# Reading a nanobody interface on an OB-type domain, one swap at a time

The target is the transport-associated OB type 1 domain-containing protein from *Sulfurihydrogenibium*.

Target sequence: MNTVEGILESFVTADTISNLKIKTELGEFYCLVLETPQTAEYIKVGKNLKLLLKEGDFILTRERIYPFNSFEAKVKEVEVSEILVRVKLTSGKYEFVALITKQEFEHLSIKPEDYVFLFVKATNIILEV

Starting nanobody sequence: QVKLQESGGGLVQPGGSLRLSCASSVPISSFNYMGWYRQAPGKQRELVAGIFSSGVTAYADSVKGRFTISRDDAKNTVFLQMNSLTTEDTAVYYCNADTWSSDGDSDYWGQGTQVTVSS

Here is the predicted structure of the unmutated complex.
Amino acid sequence: MNTVEGILESFVTADTISNLKIKTELGEFYCLVLETPQTAEYIKVGKNLKLLLKEGDFILTRERIYPFNSFEAKVKEVEVSEILVRVKLTSGKYEFVALITKQEFEHLSIKPEDYVFLFVKATNIILEV
Amino acid sequence: QVKLQESGGGLVQPGGSLRLSCASSVPISSFNYMGWYRQAPGKQRELVAGIFSSGVTAYADSVKGRFTISRDDAKNTVFLQMNSLTTEDTAVYYCNADTWSSDGDSDYWGQGTQVTVSS
């Protein structure tokens, strides 16, 4: 499980759903939660939050797709199996593990020391509060 | 012991500018995050602006476009440039620093500096 610390910069709430804008050392992350400021105390501007990012939820790309939920990382190790590829990456002080299919790996032509972008959907970010 | 000292507060007219400084007794490169928070009488303390060691910044909506946070690692100082001030900006401004790598208990605060916007 990968983790990133950040602060809640702003949010928009409609009905029972909030879209949280979280600033981190890696940039801007949007996280969608089924909570409101009335049902969750952590939905407060300035709150320190920890983002939990599953290894299998990353999309790796050669170019940045969006200006948010995406960050550049350097490939350190690649462990190739028959179906899956485990990619170890670093970005600033953070270490990440991404789990992708061999099909994705071959398409991207990833090698150690390459720079790639990691992307994660707002619906796939888990908050530790 | 880590100490944070704010300066630059004072009395200013609406539309005016102030520059706040937060000097650290230790290298600010040792912090993952530094921020400015403010508290007006009868209100809760709120985020104004923050800056990460990477240079990423965060701003409350009420100050976006008017305030700029910056850091100078050589001077061990974080700054808040405050432009186009209004009476709603009147508050005590606090400097905060955090070393998330150790845990939440490494959270440091200055004593605060008063900013008063009045004609």

The structures here are computed models, and every outcome is a predicted change in binding, not one measured in a laboratory.

## CDR2 at position 58, with its neighbors

The first mutant carries two swaps in CDR2, Ser54→Asp and Ala58→Pro, and is expected to be a much weaker binder than the starting design. In that design, the binder's Ser54 touches the target's Glu25 and hydrogen-bonds to its backbone, while Ala58 rests against the target's Ile7, Glu9 and Lys23. The model of the mutant is too uncertain to show what replaces these contacts. Proline restricts the backbone, which may disturb this stretch, but neither swap can be singled out. The starting design remains the current lead.

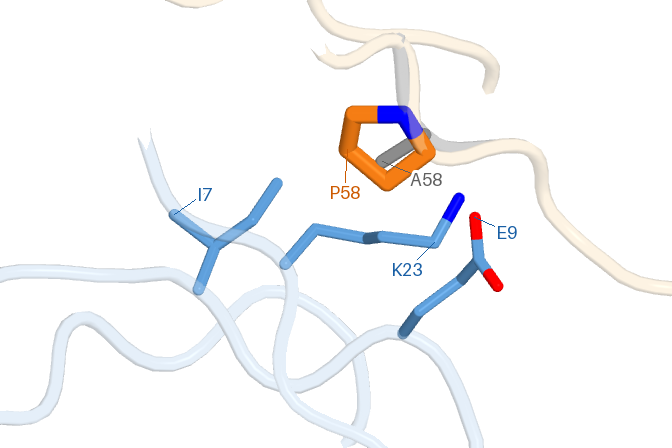
Ala58→Pro, laid onto the earlier design's pose, with the old side chain in gray, the new one in orange and the target's Ile7, Glu9 and Lys23 in blue. Only one of the repeated predictions is pictured each time, with dashes for its possible hydrogen bonds; the text follows the consensus of the predictions, so the two can differ.

The next mutant pairs Ala58→Ile in CDR2 with Asp98→Thr in CDR3, and its predicted affinity increases. Ile58 meets the same three target residues as Ala58 did, Ile7, Glu9 and Lys23, but with a larger greasy side chain that can probably cover more of Ile7. Thr98, by contrast, keeps only slight contact with the target's Asn48, to which Asp98 hydrogen-bonded. Elsewhere, the binder's Tyr37 gains contact with the target's Gly46, and three hydrogen bonds from CDR2 disappear. The gain belongs to the pair, since neither swap is tested alone. This mutant becomes the current lead, with Ile58 and Thr98 in place.

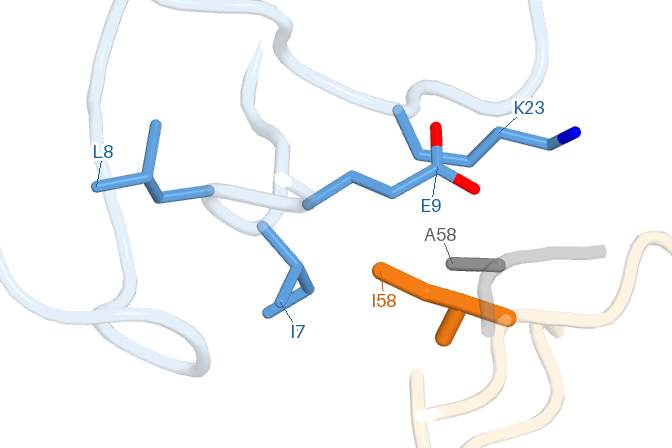
Ala58→Ile, with the target's Ile7, Leu8, Glu9 and Lys23.

## CDR1 at position 32

Asn32→Asp leaves predicted affinity essentially unchanged. Asn32 has only slight contact with the target's Glu25 and Lys93; Asp32 forms a salt bridge with Lys93. That looks like an improvement on paper, yet the calculation gives it no credit. A likely reason is that both charged groups must give up water to meet, which can cancel the benefit. The lead keeps Asn32.

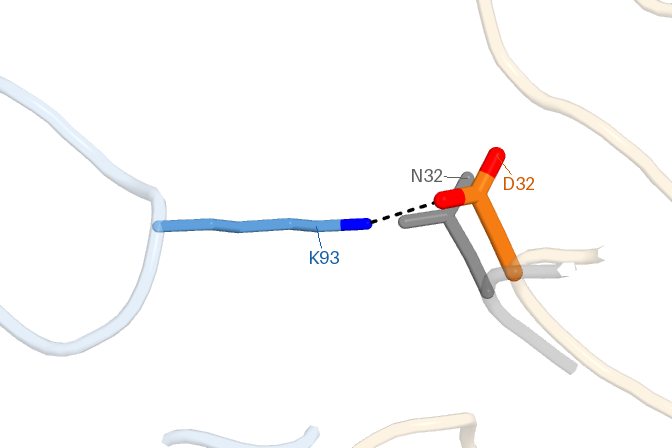
Asn32→Asp, with the target's Lys93.

Asn32→Ile is strongly disfavored by the calculation. The new side chain does press against the target's Glu25, and other binder residues even pick up contacts: Phe52 and Trp100 with Gly6, and Thr57 with Lys23. More contacts, then, do not guarantee a better prediction. Isoleucine can offer nothing polar to the charged Glu25 and Lys93, which may be why it suits this spot poorly. Asn32 stays in the lead.

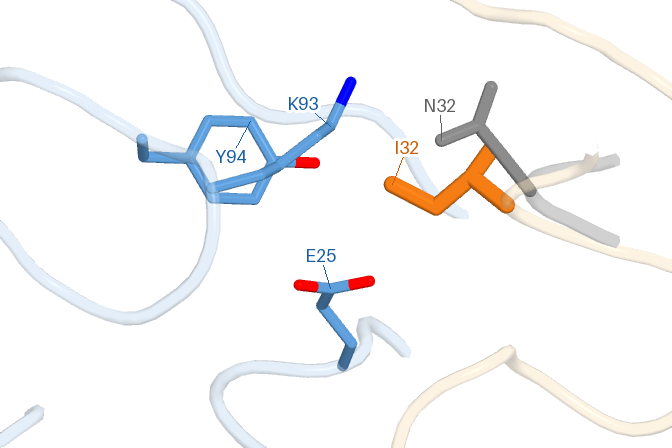
Asn32→Ile, with the target's Glu25, Lys93 and Tyr94.

## The CDR2 stretch from Phe52 to Thr57

Phe52→Leu is expected to make a much weaker binder. In the current lead, the ring of Phe52 lies against four target residues, Ile7, Lys23, Thr24 and Glu25. The mutant's model is not reliable enough to read its contacts. Leucine is greasy too, but it is smaller and has no aromatic ring, so it probably covers this patch less well. Phe52 is retained.

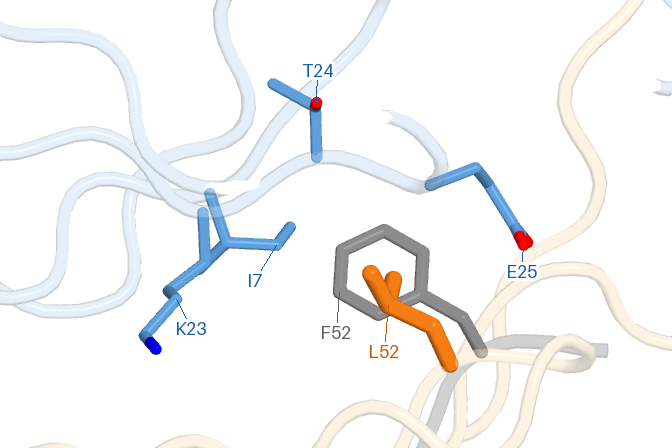
Phe52→Leu, with the target's Ile7, Lys23, Thr24 and Glu25.

With Val56→Asp, the prediction hardly moves. Both side chains sit against the target's Lys23, and no salt bridge appears despite the opposite charges. Around them the contacts reshuffle: the binder's Asn32 gains a hydrogen bond to Glu25, while Ser53 loses one to Lys93 and Asp105 loses a salt bridge with Lys50. These gains and losses may roughly balance. The lead keeps Val56.

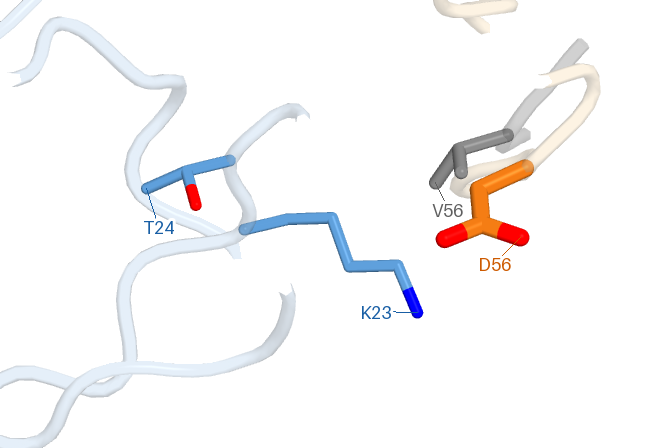
Val56→Asp, with the target's Lys23 and Thr24.

A double mutant, Phe52→Pro with Thr57→Lys, has a sharply lower predicted affinity. Phe52 covers the four-residue patch described above, whereas Thr57 has only slight contact with Lys23. No trustworthy arrangement emerges for either replacement. Losing the aromatic ring is a plausible cause, in keeping with the leucine result, but the share due to Lys57 is unknown. The lead stands.

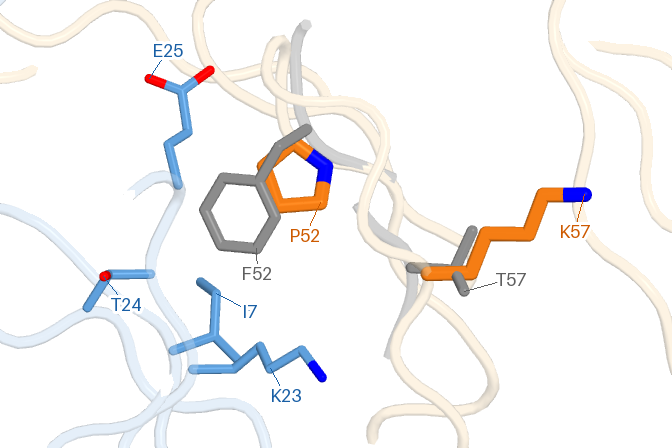
Phe52→Pro and Thr57→Lys, laid onto the earlier design's pose, with the target's Ile7, Lys23, Thr24 and Glu25.

Tyr33→Ile in CDR1 and Val56→Ile in CDR2 come together in another mutant, and the calculation strongly disfavors it. Ile33 still touches the target's Ile7, as Tyr33 does. Ile56 moves from Lys23 to Glu25, and the neighboring Phe52 loses its contact with Ile7. That loss may contribute, given how much seems to depend on Phe52, but the two swaps cannot be separated here. Tyr33 and Val56 remain.

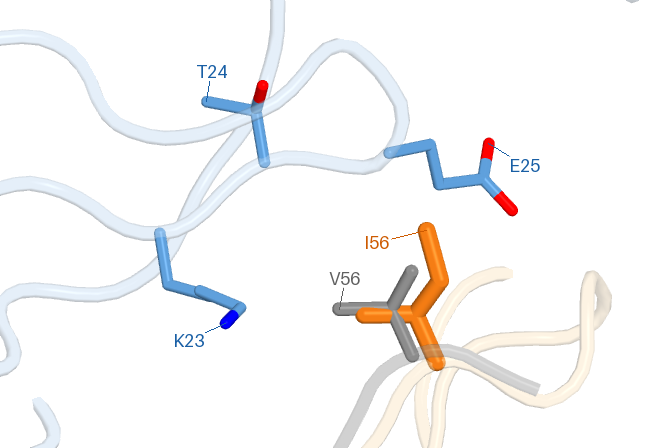
Val56→Ile from the double mutant, with the target's Lys23, Thr24 and Glu25.

Phe52→Tyr keeps the aromatic ring and adds a single hydroxyl group. Even so, it is expected to be a much weaker binder. The model gives no dependable view of the new contacts. The likeliest explanation is that the polar hydroxyl is unwelcome where the plain ring lies against the target, so a ring alone is not enough. Phe52 stays.

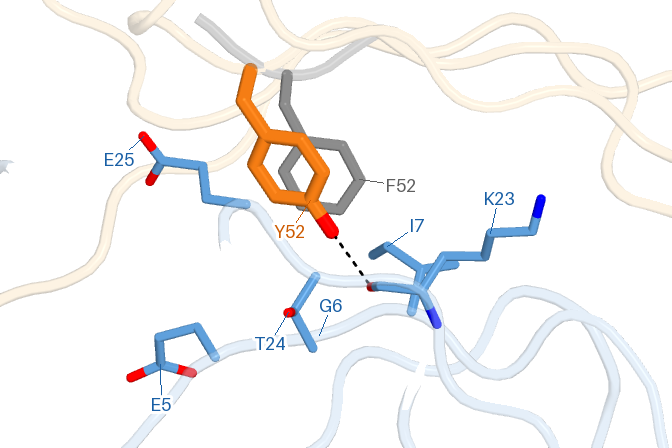
Phe52→Tyr, with the target's Glu5, Gly6, Ile7, Lys23, Thr24 and Glu25.

Phe52→Ser and Ser53→Tyr together place an aromatic residue one position along. Predicted affinity decreases greatly. In the lead, Phe52 covers its greasy patch and Ser53 hydrogen-bonds to the target's Glu25 and Lys93; the mutant's own contacts cannot be read with confidence. Serine is too small and polar to replace the ring, which probably hurts, though Tyr53 may hurt as well. The lead is unchanged.

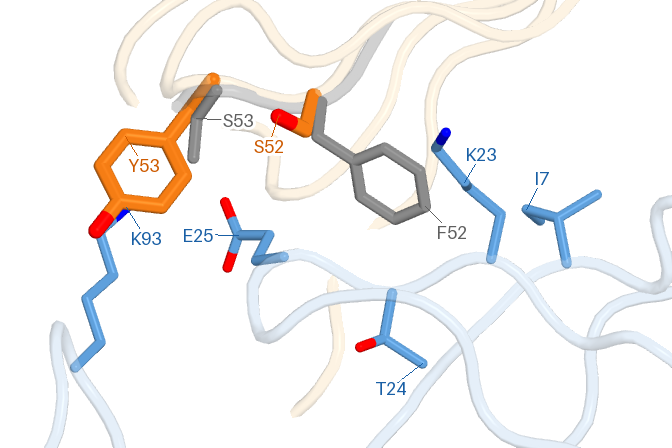
Phe52→Ser and Ser53→Tyr, laid onto the earlier design's pose, with the target's Ile7, Lys23, Thr24, Glu25 and Lys93.

## Position 54 and the residues around it

Ser54→Glu in CDR2 is joined by Asp107→Glu in CDR3, and the pair is predicted to bind about as well as the current lead. Glu54 keeps what Ser54 has, a hydrogen bond from its backbone to the target's Glu25 and contact with that residue. Glu107 loses a slight contact with Asn48. A negative charge beside Glu25 might be expected to hurt, but no net penalty appears, perhaps because the backbone bond survives. The lead keeps Ser54 and Asp107.

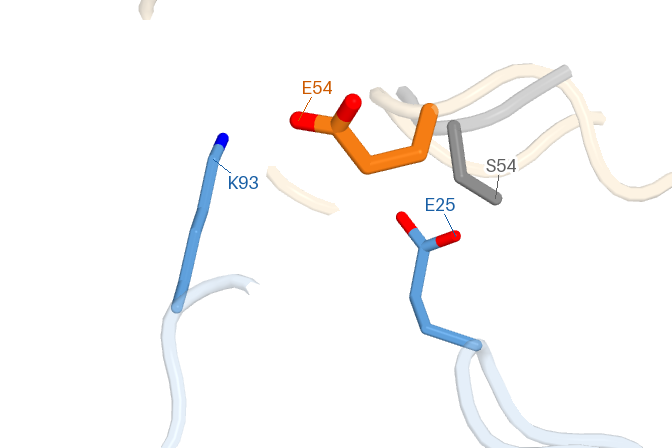
Ser54→Glu, with the target's Glu25 and Lys93.

Val56→Tyr is expected to be a much weaker binder. Tyr56 still lies against the target's Lys23, but Ser53 loses its hydrogen bond to Lys93, Ser54 its contact with Glu25, and Asp105 its salt bridge with Lys50. The same three losses accompany Val56→Asp, which costs nothing, so they cannot by themselves explain the drop. Tyrosine's bulk is a possible cause. Val56 remains.

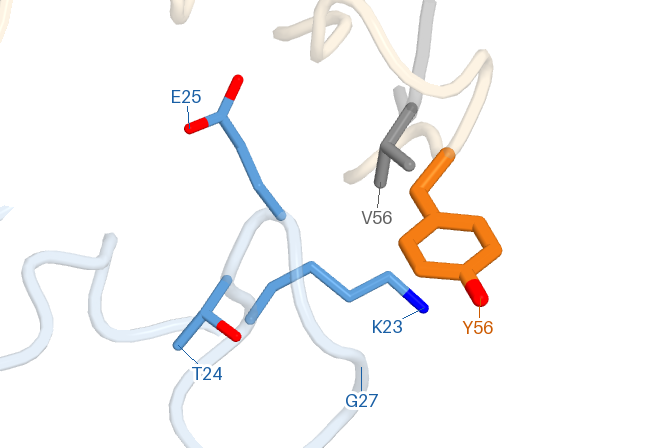
Val56→Tyr, with the target's Lys23, Thr24, Glu25 and Gly27.

Ser54→Gly is favored by the calculation. Glycine gives up the side chain's contact with the target's Glu25 but keeps the backbone hydrogen bond to it. Meanwhile Phe52 gains contact with Gly6, and Val56 with Glu25. Removing the side chain may give these neighbors room to settle, although Phe52 also reaches Gly6 in the Glu54 mutant, so the explanation is tentative. As a single swap, this one earns its own credit. The current lead now has Gly54, Ile58 and Thr98.

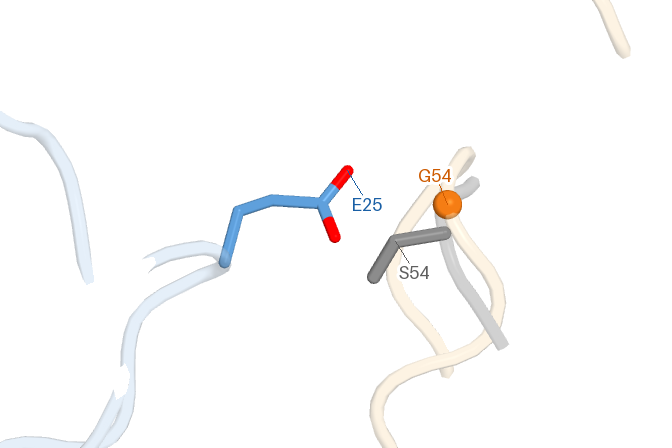
Ser54→Gly, with the target's Glu25.

## CDR2 in the Gly54 background

Phe52→Leu returns, now beside Gly54, and is again strongly disfavored. This time the contacts are readable. Leu52 holds on to the target's Thr24 and Glu25 but loses Gly6, Ile7 and Lys23. Two backbone hydrogen bonds appear nearby, from Ser53 to Glu25 and from Thr57 to Lys23, and they do not make up the difference. The smaller, ringless side chain probably cannot span the whole patch. Phe52 stays.

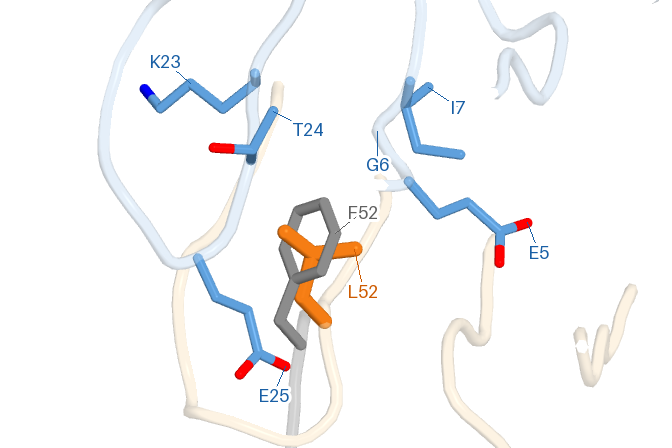
Phe52→Leu beside Gly54, with the target's Glu5, Gly6, Ile7, Lys23, Thr24 and Glu25.

Ile58→Glu is expected to be a much weaker binder. Ile58 lies against the target's Ile7, Glu9 and Lys23, and the mutant's model is too unsure to show what Glu58 does. A charged side chain is a poor partner for Ile7, and Lys23 nearby evidently does not rescue it. Ile58 is kept.

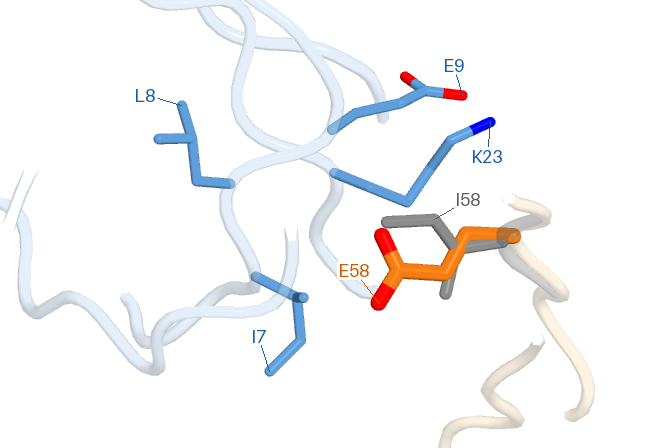
Ile58→Glu, laid onto the earlier design's pose, with the target's Ile7, Leu8, Glu9 and Lys23.

Val56→Glu causes a large fall in predicted affinity. Glu56 keeps Val56's contact with the target's Lys23 but loses the one with Glu25, and Phe52 loses Gly6. Repulsion from Glu25 may play a part. Charge alone is not a full answer, however, because Asp56 is neutral in the earlier lead, where Val56 does not touch Glu25. The lead keeps Val56.

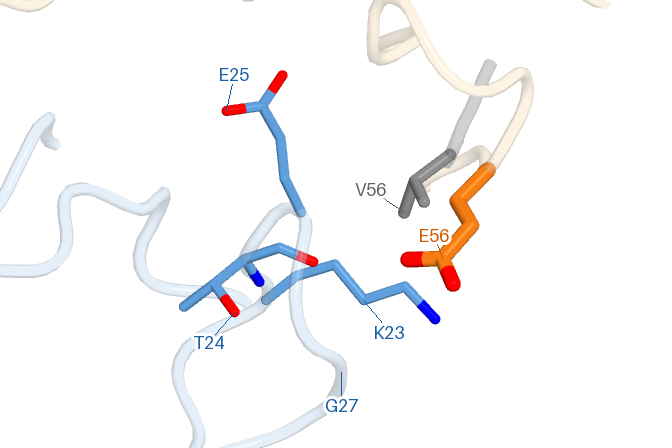
Val56→Glu, with the target's Lys23, Thr24, Glu25 and Gly27.

Val56→Gly and Thr57→Gln, made together, give a mutant that is expected to bind much more weakly. Val56 touches Lys23 and Glu25, and Thr57 only grazes Lys23; the new arrangement is unclear. Glycine has no side chain to fill Val56's place, a likely handicap, but Gln57 may share the blame. Neither swap is adopted.

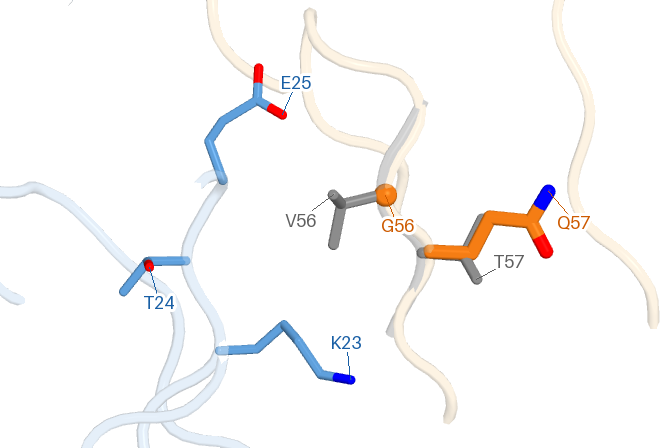
Val56→Gly and Thr57→Gln, laid onto the earlier design's pose, with the target's Lys23, Thr24 and Glu25.

Val56→Ile, here on its own, is predicted to be a weaker binder, though the drop is less severe than with Glu56. Ile56 keeps contact with both Lys23 and Glu25, and Ser53 even gains a backbone hydrogen bond to Glu25. The contacts do not explain the decline; the slightly larger side chain may simply fit less well. Val56 stays.

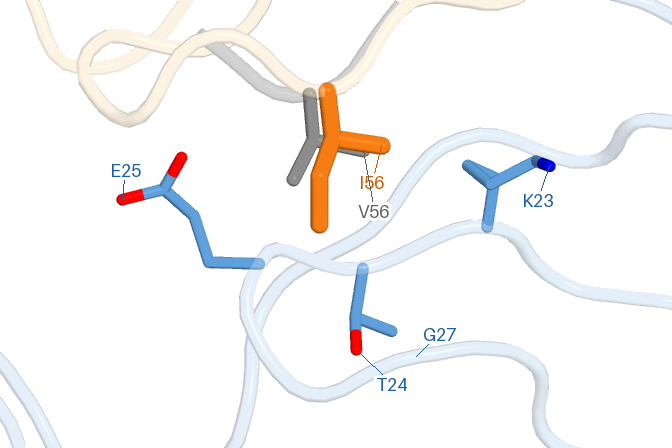
Val56→Ile, with the target's Lys23, Thr24, Glu25 and Gly27.

## The whole complex

The best design overall is the lead with Gly54, Ile58 and Thr98, and it is expected to be a much stronger binder than the starting nanobody.

Final nanobody sequence: QVKLQESGGGLVQPGGSLRLSCASSVPISSFNYMGWYRQAPGKQRELVAGIFSGGVTIYADSVKGRFTISRDDAKNTVFLQMNSLTTEDTAVYYCNATTWSSDGDSDYWGQGTQVTVSS

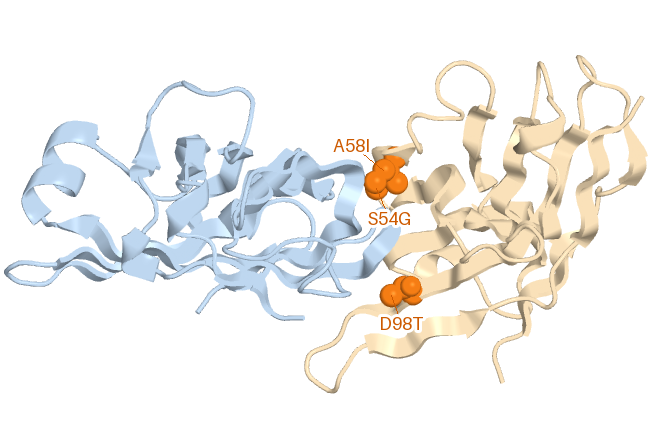
The whole final complex, with the target in pale blue, the binder in pale orange and the side chains that differ from the start as orange spheres.

## What this target wants from a binder

The predictions favor a CDR2 that lays a compact, mostly greasy surface across the target's Gly6, Ile7, Lys23, Thr24 and Glu25. Phe52 is its center. Leucine fails there in two backgrounds and tyrosine fails too, while proline and serine fail in company with other swaps, so an unmodified phenylalanine ring is the safest choice.

Position 58 appears to want a greasy side chain against Ile7. Isoleucine arrives in a favorable pair, and replacing it with glutamate is costly. Proline also does badly there, though only alongside Asp54.

Position 56 favors valine. Isoleucine, tyrosine and glutamate all lower the prediction, and aspartate is merely neutral in the earlier background. At position 54, glycine is favored: the backbone supplies the hydrogen bond to Glu25, and no side chain is needed.

At the edge, position 32 tolerates asparagine or aspartate near Lys93 but not isoleucine. Around this core, Tyr33 touches Ile7, Tyr37 and Leu47 meet Gly46, and Trp100 reaches Glu5 and Asn48; these contacts are largely untested. What to avoid is a polar group where Phe52 lies, a charge at position 58, extra bulk at 56, and the assumption that an added contact or salt bridge must improve binding.